# Designing a nanobody against a response regulator receiver domain protein

The target is a response regulator receiver domain protein from Planctomycetota; the sequence shown may be one domain of it.

Target sequence: MSESARKVLILSGDLFFTSSLRSAAESAGFAAEIDAMPNAQRFVPKLASEEYSAVVIDLESPGLDVSKVIEALPAEPRPRTIAFGPHVQVARLEAARQAGCDHVVSRGQISANLATLLTGEA

Starting nanobody, numbered sequentially along the chain: QVQLVESGGSLVQPGGSLRLSCAASGRTFDIRAMGWFRQAPGKEREFVAAIIWTSGITNYADSAKGRFTLSRDNTKNTVYLQMNSLKPDDTAVYYCAAQLRPPGRDTPAKIYYWGQGTQVTVSS

Backbone model:
């Protein structure tokens, strides 16, 4: 993989929605890696050993602990974190902000804005 | 009430090919996506590939890209996984999964029905 290549890890068991997220990431120039059954035993070593520009976190993934994702991030370069969930689940969205996610958005917002979130200052 | 029946798992030599199939029956109207997961001995179950039912868009795990092709037959509610250039690391039980449309927008969307699995063994 060339140094100019950009890679995004998508942690989501929503098979339908991850197809649209992958397409948006690829259209923005990122290679997308999808883990549709995320667990810490798999993603913690990946985050420690591979270089990602961003990690996209589906807050409704069963058994996913957002704090463990944040704790596993390398300090430099630190991947950008983009968490998403249903807009009505205010407490879940706020918990993701408290855990340290850089962006916490609704499903509609990430569907419309993933490219900007991956490339912009947001 | 969806039942998934896998078939096609067998023993193959490295470099060989195998085609898995998974037929869905029952209340199949609500299927949004179908896909394949696998579990090797001593490892956690992992994603292999999925296809979106209405659009035909496919996603592959990195380990499957370029070697595996997922396709569907909408009239039979069946998905096929064509596996080429098989390696010993592909040895696993392969599970079919189906994601159904939830009844409401805020209902949990991650409803998976699982098949019983089919064994794929790639001998070195």
């Amino acid at each position: 993989m060339s140094e100019s290549a950009r890679k995004v890890l998508i942690l989501s068991g929503d098979l339908f929605f991850t197809s649209s997220l992958r397409s948006a990431a690829e259209s923005a120039g990122f290679a997308a890696e999808i883990d549709a059954m995320p667990n810490a035993q798999r993603f913690v070593p990946k985050l420690a050993s591979e270089e990602y520009s961003a990690v996209v976190i589906d807050l409704e993934s069963p058994g996913l602990d957002v704090s463990k994702v944040i704790e596993a991030l390398p300090a430099e370069p630190r991947p950008r974190t983009i968490a998403f969930g249903p807009h009505v689940q205010v407490a879940r969205l706020e918990a993701a902000r408290q855990a340290g996610c850089d962006h916490v958005v609704s499903r509609g917002q990430i569907s419309a804005n993933l490219a900007t979130l991956l490339t912009g200052e947001a | 009430q969806v039942q998934l029946v896998e078939s096609g798992g067998s023993l193959v030599q490295p470099g060989g090919s195998l085609r898995l199939s998974c037929a869905a029956s029952g209340r199949t109207f609500d299927i949004r996506a179908m896909g394949w997961f696998r579990q090797a001995p001593g490892k956690e179950r992992e994603f292999v590939a999925a296809i979106i039912w209405t659009s035909g868009i496919t996603n592959y795990a990195d380990s499957a890209k370029g070697r595996f092709t997922l396709s569907r037959d909408n009239t039979k509610n069946t998905v096929y996984l064509q596996m080429n250039s098989l390696k010993p690391d592909d040895t696993a039980v392969y599970y079919c999964a189906a994601q159904l449309r939830p009844p409401g927008r805020d209902t949990p969307a991650k409803i998976y029905y699982w098949g019983q699995g089919t064994q794929v063994t790639v001998s070195s």

Every structure and binding effect described here is computed; none has been measured in a laboratory.

## Step 1: A50I and T58S

Both mutations fall in CDR2 of the binder. The modeled complex suggests that A50I with T58S, versus the incumbent (here the starting design), loosens binding to the target by a wide margin, so the incumbent stays. In it, the binder's Ala50 sits against the target's Leu15, and Thr58 hydrogen-bonds through its own backbone to the target's Arg22. The model gives no reliable placement for the new residues. Isoleucine is much bulkier than alanine and may not fit against Leu15, but the two mutations are not separated here.

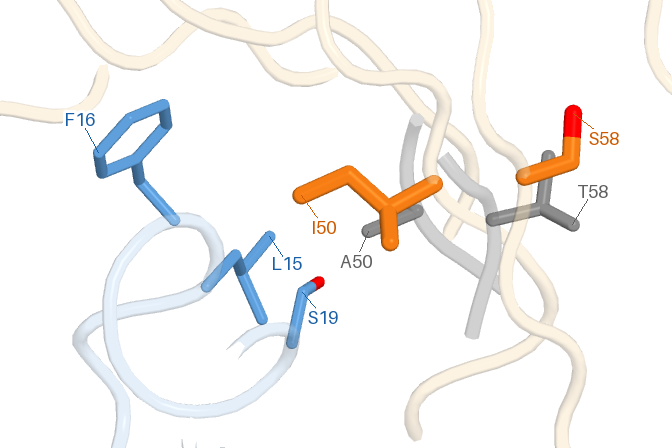
Close-up of A50I and T58S, with the old side chains in gray, the new ones in orange, and target residues Leu15, Phe16 and Ser19 in blue. The close-ups each come from a single predicted structure, whose polar contacts are dashed; the description keeps to bonds found in a majority of the models.

## Step 2: I57L and N59A

Two more CDR2 positions change together. Affinity annotation (I57L, N59A): a large predicted decline from the incumbent, which is kept. Before the change, the binder's Ile57 has only slight contact with the target's Ser19 and Arg22. Asn59 does more, hydrogen-bonding to Ser19 and Arg22 and lying against Arg22 and Ile34. The variant's pose is too uncertain to read new contacts from. Alanine cannot form the side-chain hydrogen bonds of asparagine, which may contribute to the loss.

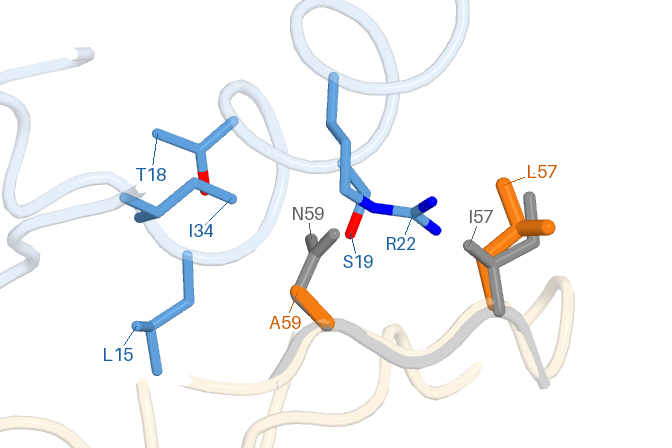
Close-up of N59A and I57L, laid onto the earlier design's pose, with target residues Leu15, Thr18, Ser19, Arg22 and Ile34.

## Step 3: Q99M

This single mutation is in CDR3. The interaction made by the Q99M variant is predicted to lose much of its strength against the incumbent, and the mutation is dropped. In the incumbent, the side chain of Gln99 hydrogen-bonds to the target's Asp14 and to the backbone of Leu15 and Phe16, while also resting against Asp14 and Leu15. Methionine's pose is not dependable, but its side chain is nonpolar and a poor replacement for that hydrogen bonding, a likely reason for the drop.

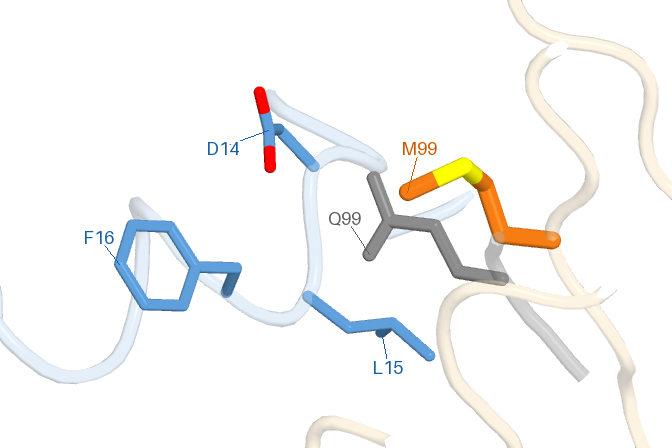
Close-up of Q99M with target residues Asp14, Leu15 and Phe16.

## Step 4: I52L and N59G

Both mutations are in CDR2, and position 59 is tried again. The likely effect of I52L with N59G is that binding gets much weaker, so the incumbent stands. There, the binder's Ile52 nestles against the target's Phe16 and Ser19, and Asn59 makes the Ser19, Arg22 and Ile34 contacts met in Step 2. No trustworthy pose shows what replaces them. Glycine has no side chain to offer Arg22 or Ile34, which may matter here; the share due to I52L is unknown.

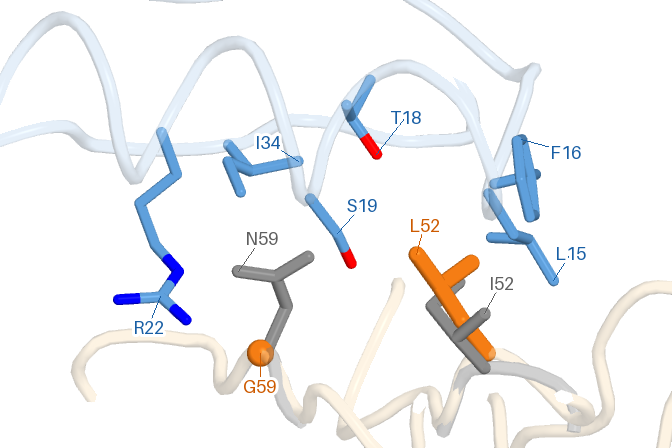
Close-up of N59G and I52L, laid onto the earlier design's pose, with target residues Leu15, Phe16, Thr18, Ser19, Arg22 and Ile34.

## Step 5: Y112Q

Tyr112 lies late in CDR3. Carrying Y112Q, the binder is predicted to bind better than the incumbent, and it becomes the new incumbent. The old tyrosine side chain hydrogen-bonds to the backbone of the target's Gly13 and lies against Leu15. Gln112 makes no lasting contact with the target at all. The contacts therefore do not explain the gain: on paper, the mutation only gives things up.

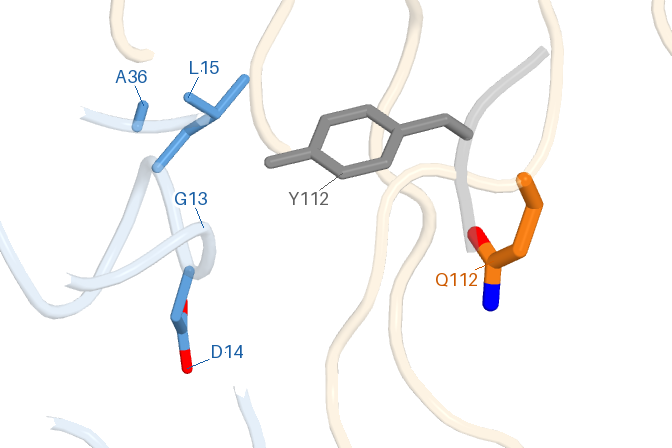
Close-up of Y112Q with target residues Gly13, Asp14, Leu15 and Ala36.

## Step 6: I52V and I57E

CDR2 changes at two positions, now on the Gln112 background. With mutant I52V, I57E, target binding is predicted to be enhanced, and both mutations are carried forward. Val52 keeps the contact with the target's Phe16 but gives up the one with Ser19. Glu57 replaces a residue that had little hold on the target: it forms a salt bridge with Arg22, lies along it, and hydrogen-bonds to Ser19 and Ser23. Elsewhere, the binder's Lys65 loses its hydrogen bond to the backbone of the target's Ala32. A negative charge facing the positive Arg22 is a plausible source of the gain, though the two mutations were not tested apart.

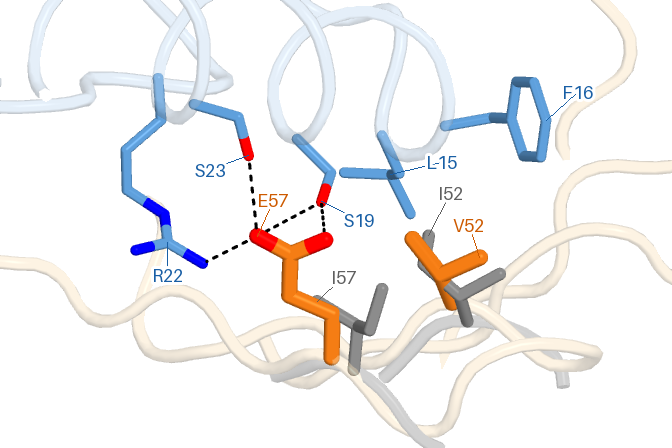
Close-up of I52V and I57E with target residues Leu15, Phe16, Ser19, Arg22 and Ser23.

## Step 7: N59I

Position 59 in CDR2 now changes alone. The modeled complex suggests that N59I, versus the incumbent, does not appreciably change binding to the target; the incumbent is retained. Its Asn59 hydrogen-bonds to the target's Arg22 and touches Arg22 and Ile34. Ile59 gives up the hydrogen bond and instead lies against Thr18, Ser19 and Ile34. Nearby, the binder's Phe47 gains contact with Leu15, and Lys65 regains its hydrogen bond to the backbone of Ala32. Greasy contact, especially with Ile34, may roughly offset the lost polar one.

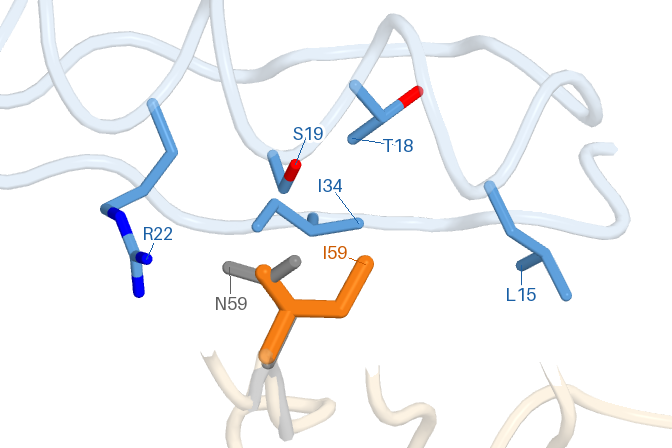
Close-up of N59I with target residues Leu15, Thr18, Ser19, Arg22 and Ile34.

## Step 8: R32Y and Q112T

One mutation is in CDR1, the other in CDR3. Affinity annotation (R32Y, Q112T): a large predicted decline from the incumbent, which remains in place. Arg32 had rested against the target's Phe16, while Gln112 had no firm contact. In the variant, Tyr32 hydrogen-bonds to Asp14 and Thr112 only grazes Leu15, but the whole binder sits differently on the target. With the pose itself altered, these local contacts cannot say which mutation is responsible.

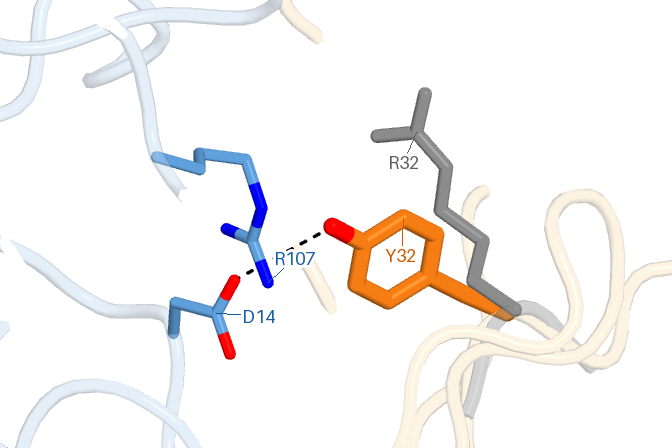
Close-up of R32Y, with the old binder laid onto the new pose, and target residues Asp14 and Arg107.

## Step 9: G35D and P108K

Gly35 is in CDR1 and Pro108 in CDR3. The interaction made by the G35D, P108K variant is predicted to lose much of its strength against the incumbent, so neither mutation is kept. Gly35 has only light contact with the target's Leu15, and Pro108 lies against Glu60. The variant has no pose firm enough to interpret. Aspartate would put a charge near the greasy Leu15, a possible problem. Lysine near Glu60 looks favorable on charge alone, yet did not rescue the pair.

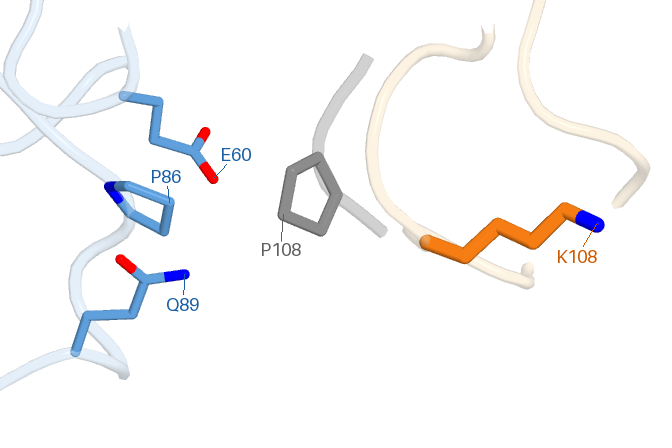
Close-up of P108K, laid onto the earlier design's pose, with target residues Glu60, Pro86 and Gln89.

## Step 10: N59T and Q99M

Q99M returns, this time on the newer background and with a CDR2 partner. The likely effect of N59T with Q99M is that binding gets much weaker, and the incumbent is unchanged. Thr59 keeps the hydrogen bond to the target's Arg22 and the contact with Ile34. Met99 touches Asp14 and Phe16 but loses glutamine's hydrogen bonds to Asp14 and to the backbone of Leu15 and Phe16. Elsewhere, the binder's Glu46 loses its salt bridge with Arg42, and Glu57 no longer lies against Arg22. Since Q99M also fared badly alone in Step 3, the missing polar contacts are a reasonable suspect, while N59T remains unjudged.

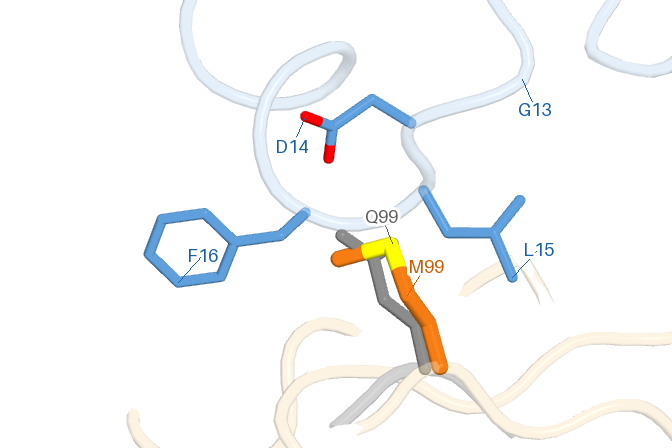
Close-up of Q99M with target residues Gly13, Asp14, Leu15 and Phe16.

## Step 11: A50V

Position 50 in CDR2 is revisited, alone. Carrying A50V, the binder is predicted to bind far worse than the incumbent, which keeps its place. Val50 still touches the target's Leu15, as Ala50 did, and the binder's Gln99 even gains contact with Leu15. The listed contacts do not account for so large a drop. Valine's extra bulk may be poorly tolerated in this spot.

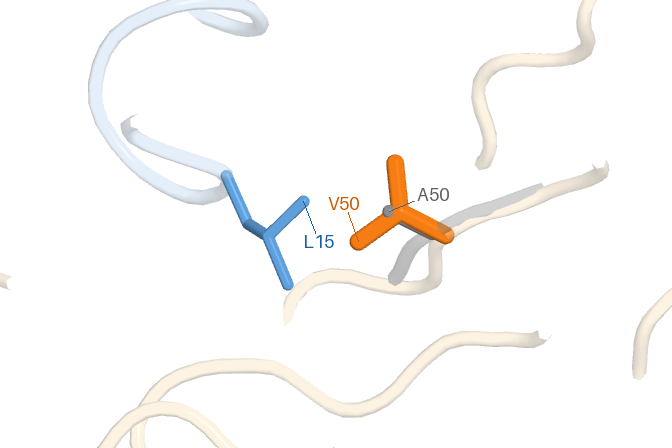
Close-up of A50V with target residue Leu15.

## Step 12: A33Y and T58Q

This pair joins CDR1 and CDR2. With mutant A33Y, T58Q, target binding is predicted to be strongly diminished, and the incumbent carries on. Its Ala33 is a small residue against the target's Leu15 and Phe16; Thr58 hydrogen-bonds to Arg22 through its backbone. The variant's placement is too doubtful to compare. Tyrosine is far larger than alanine, so crowding at position 33 is one possible cause, but T58Q cannot be excluded.

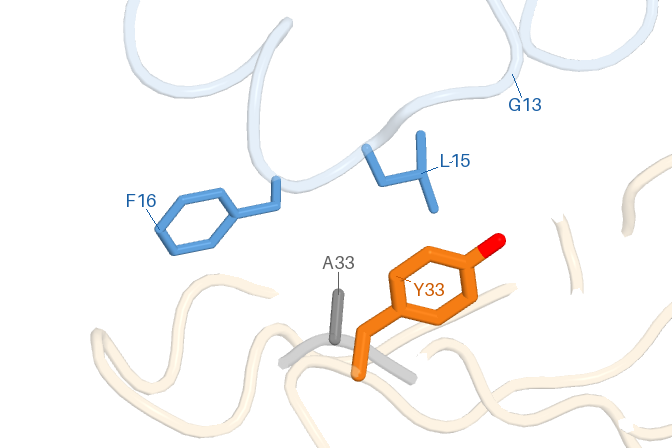
Close-up of A33Y with target residues Gly13, Leu15 and Phe16.

## Step 13: P108N

Pro108 in CDR3 changes alone. The modeled complex suggests that P108N, versus the incumbent, greatly loosens binding to the target; proline is kept. Asn108 still lies against the target's Glu60, as Pro108 did, so the local contact does not explain the result. Farther away, the binder's Glu46 loses its salt bridge with Arg42 and Glu57 loses its packing against Arg22. Those losses fit a weaker interface, though why this mutation would cause them is unclear.

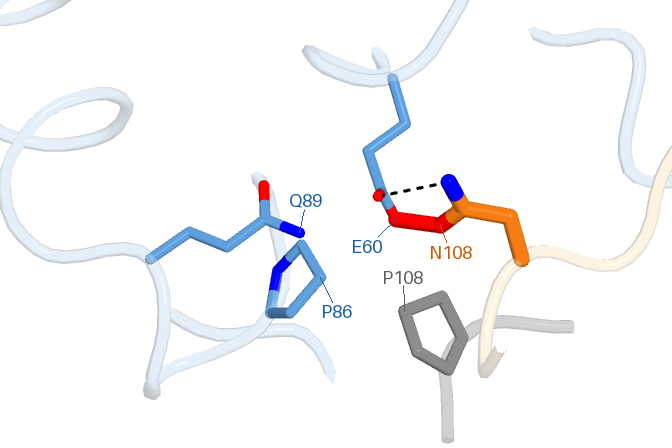
Close-up of P108N with target residues Glu60, Pro86 and Gln89.

## Step 14: N59I and K110Y

N59I comes back, now joined by a CDR3 mutation. Affinity annotation (N59I, K110Y): a predicted improvement over the incumbent, so both are carried forward. Ile59 lies against the target's Ile34, without asparagine's hydrogen bond to Arg22. Lys110 had no lasting contact, whereas Tyr110 covers Gly13 and Asp14. The binder's Gln99 also gains a hydrogen bond to the backbone of Gly13 and contact with Leu15, while Glu57 loses its hydrogen bond to Ser19. N59I alone made no real difference in Step 7, so the gain probably depends on K110Y, by itself or in combination.

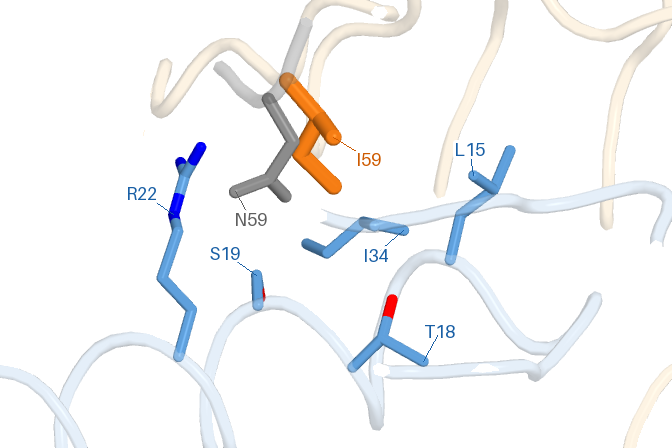
Close-up of N59I with target residues Leu15, Thr18, Ser19, Arg22 and Ile34.

## Step 15: V52M and T58S

Both mutations are in CDR2. The interaction made by the V52M, T58S variant is predicted to lose much of its strength against the incumbent, which is kept. Val52 had touched the target's Phe16, and Thr58 had hydrogen-bonded to Arg22 through its backbone. Met52 and Ser58 have no firm contact, because the binder settles in a different pose. Which mutation upsets the pose cannot be told.

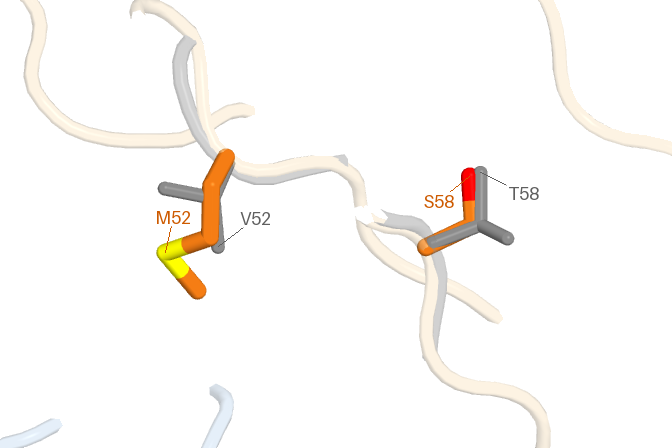
Close-up of V52M and T58S, with the old binder laid onto the new pose and no target residue close enough to be drawn.

## The final design

The best design overall is the one from Step 14. It carries I52V, I57E, N59I, K110Y and Y112Q, and is predicted to bind far better than the starting nanobody.

Final nanobody sequence: QVQLVESGGSLVQPGGSLRLSCAASGRTFDIRAMGWFRQAPGKEREFVAAIVWTSGETIYADSAKGRFTLSRDNTKNTVYLQMNSLKPDDTAVYYCAAQLRPPGRDTPAYIQYWGQGTQVTVSS

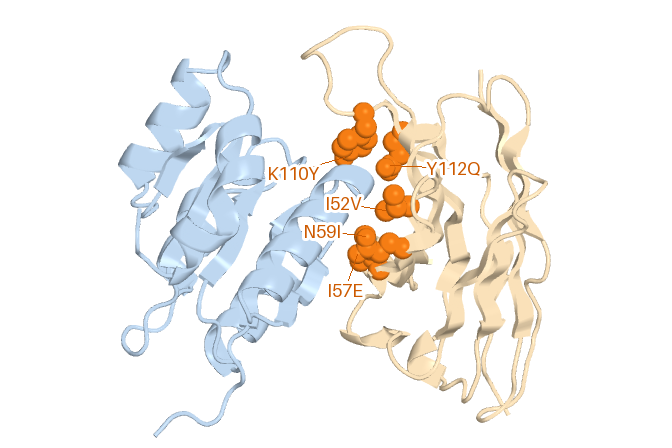
The whole final complex, target in pale blue and binder in pale orange, with the side chains that differ from the start shown as orange spheres.

## What this target wants from a binder

The predictions favor a small residue at binder position 50, against the target's Leu15: valine alone was costly, and isoleucine failed alongside T58S. Alanine at 33 also serves, though tyrosine was tried only with a partner. At 99 they favor glutamine, whose side chain can hydrogen-bond to the target's backbone around Gly13 to Phe16; methionine failed both times.

Around the target's Arg22, a negative side chain at 57 looks promising, with valine at 52 beside Phe16, although those two arrived together. Position 59 accepts isoleucine against Ile34 about as well as asparagine. Tyrosine at 110, over Gly13 and Asp14, is probably helpful. At 112, glutamine is favored over tyrosine for reasons the contacts do not show.

Proline at 108 is best left alone, since asparagine there was costly even with its Glu60 contact intact. Arg32, Gly35 and Thr58 are also safer unchanged, but more tentatively: their replacements were tested only in pairs.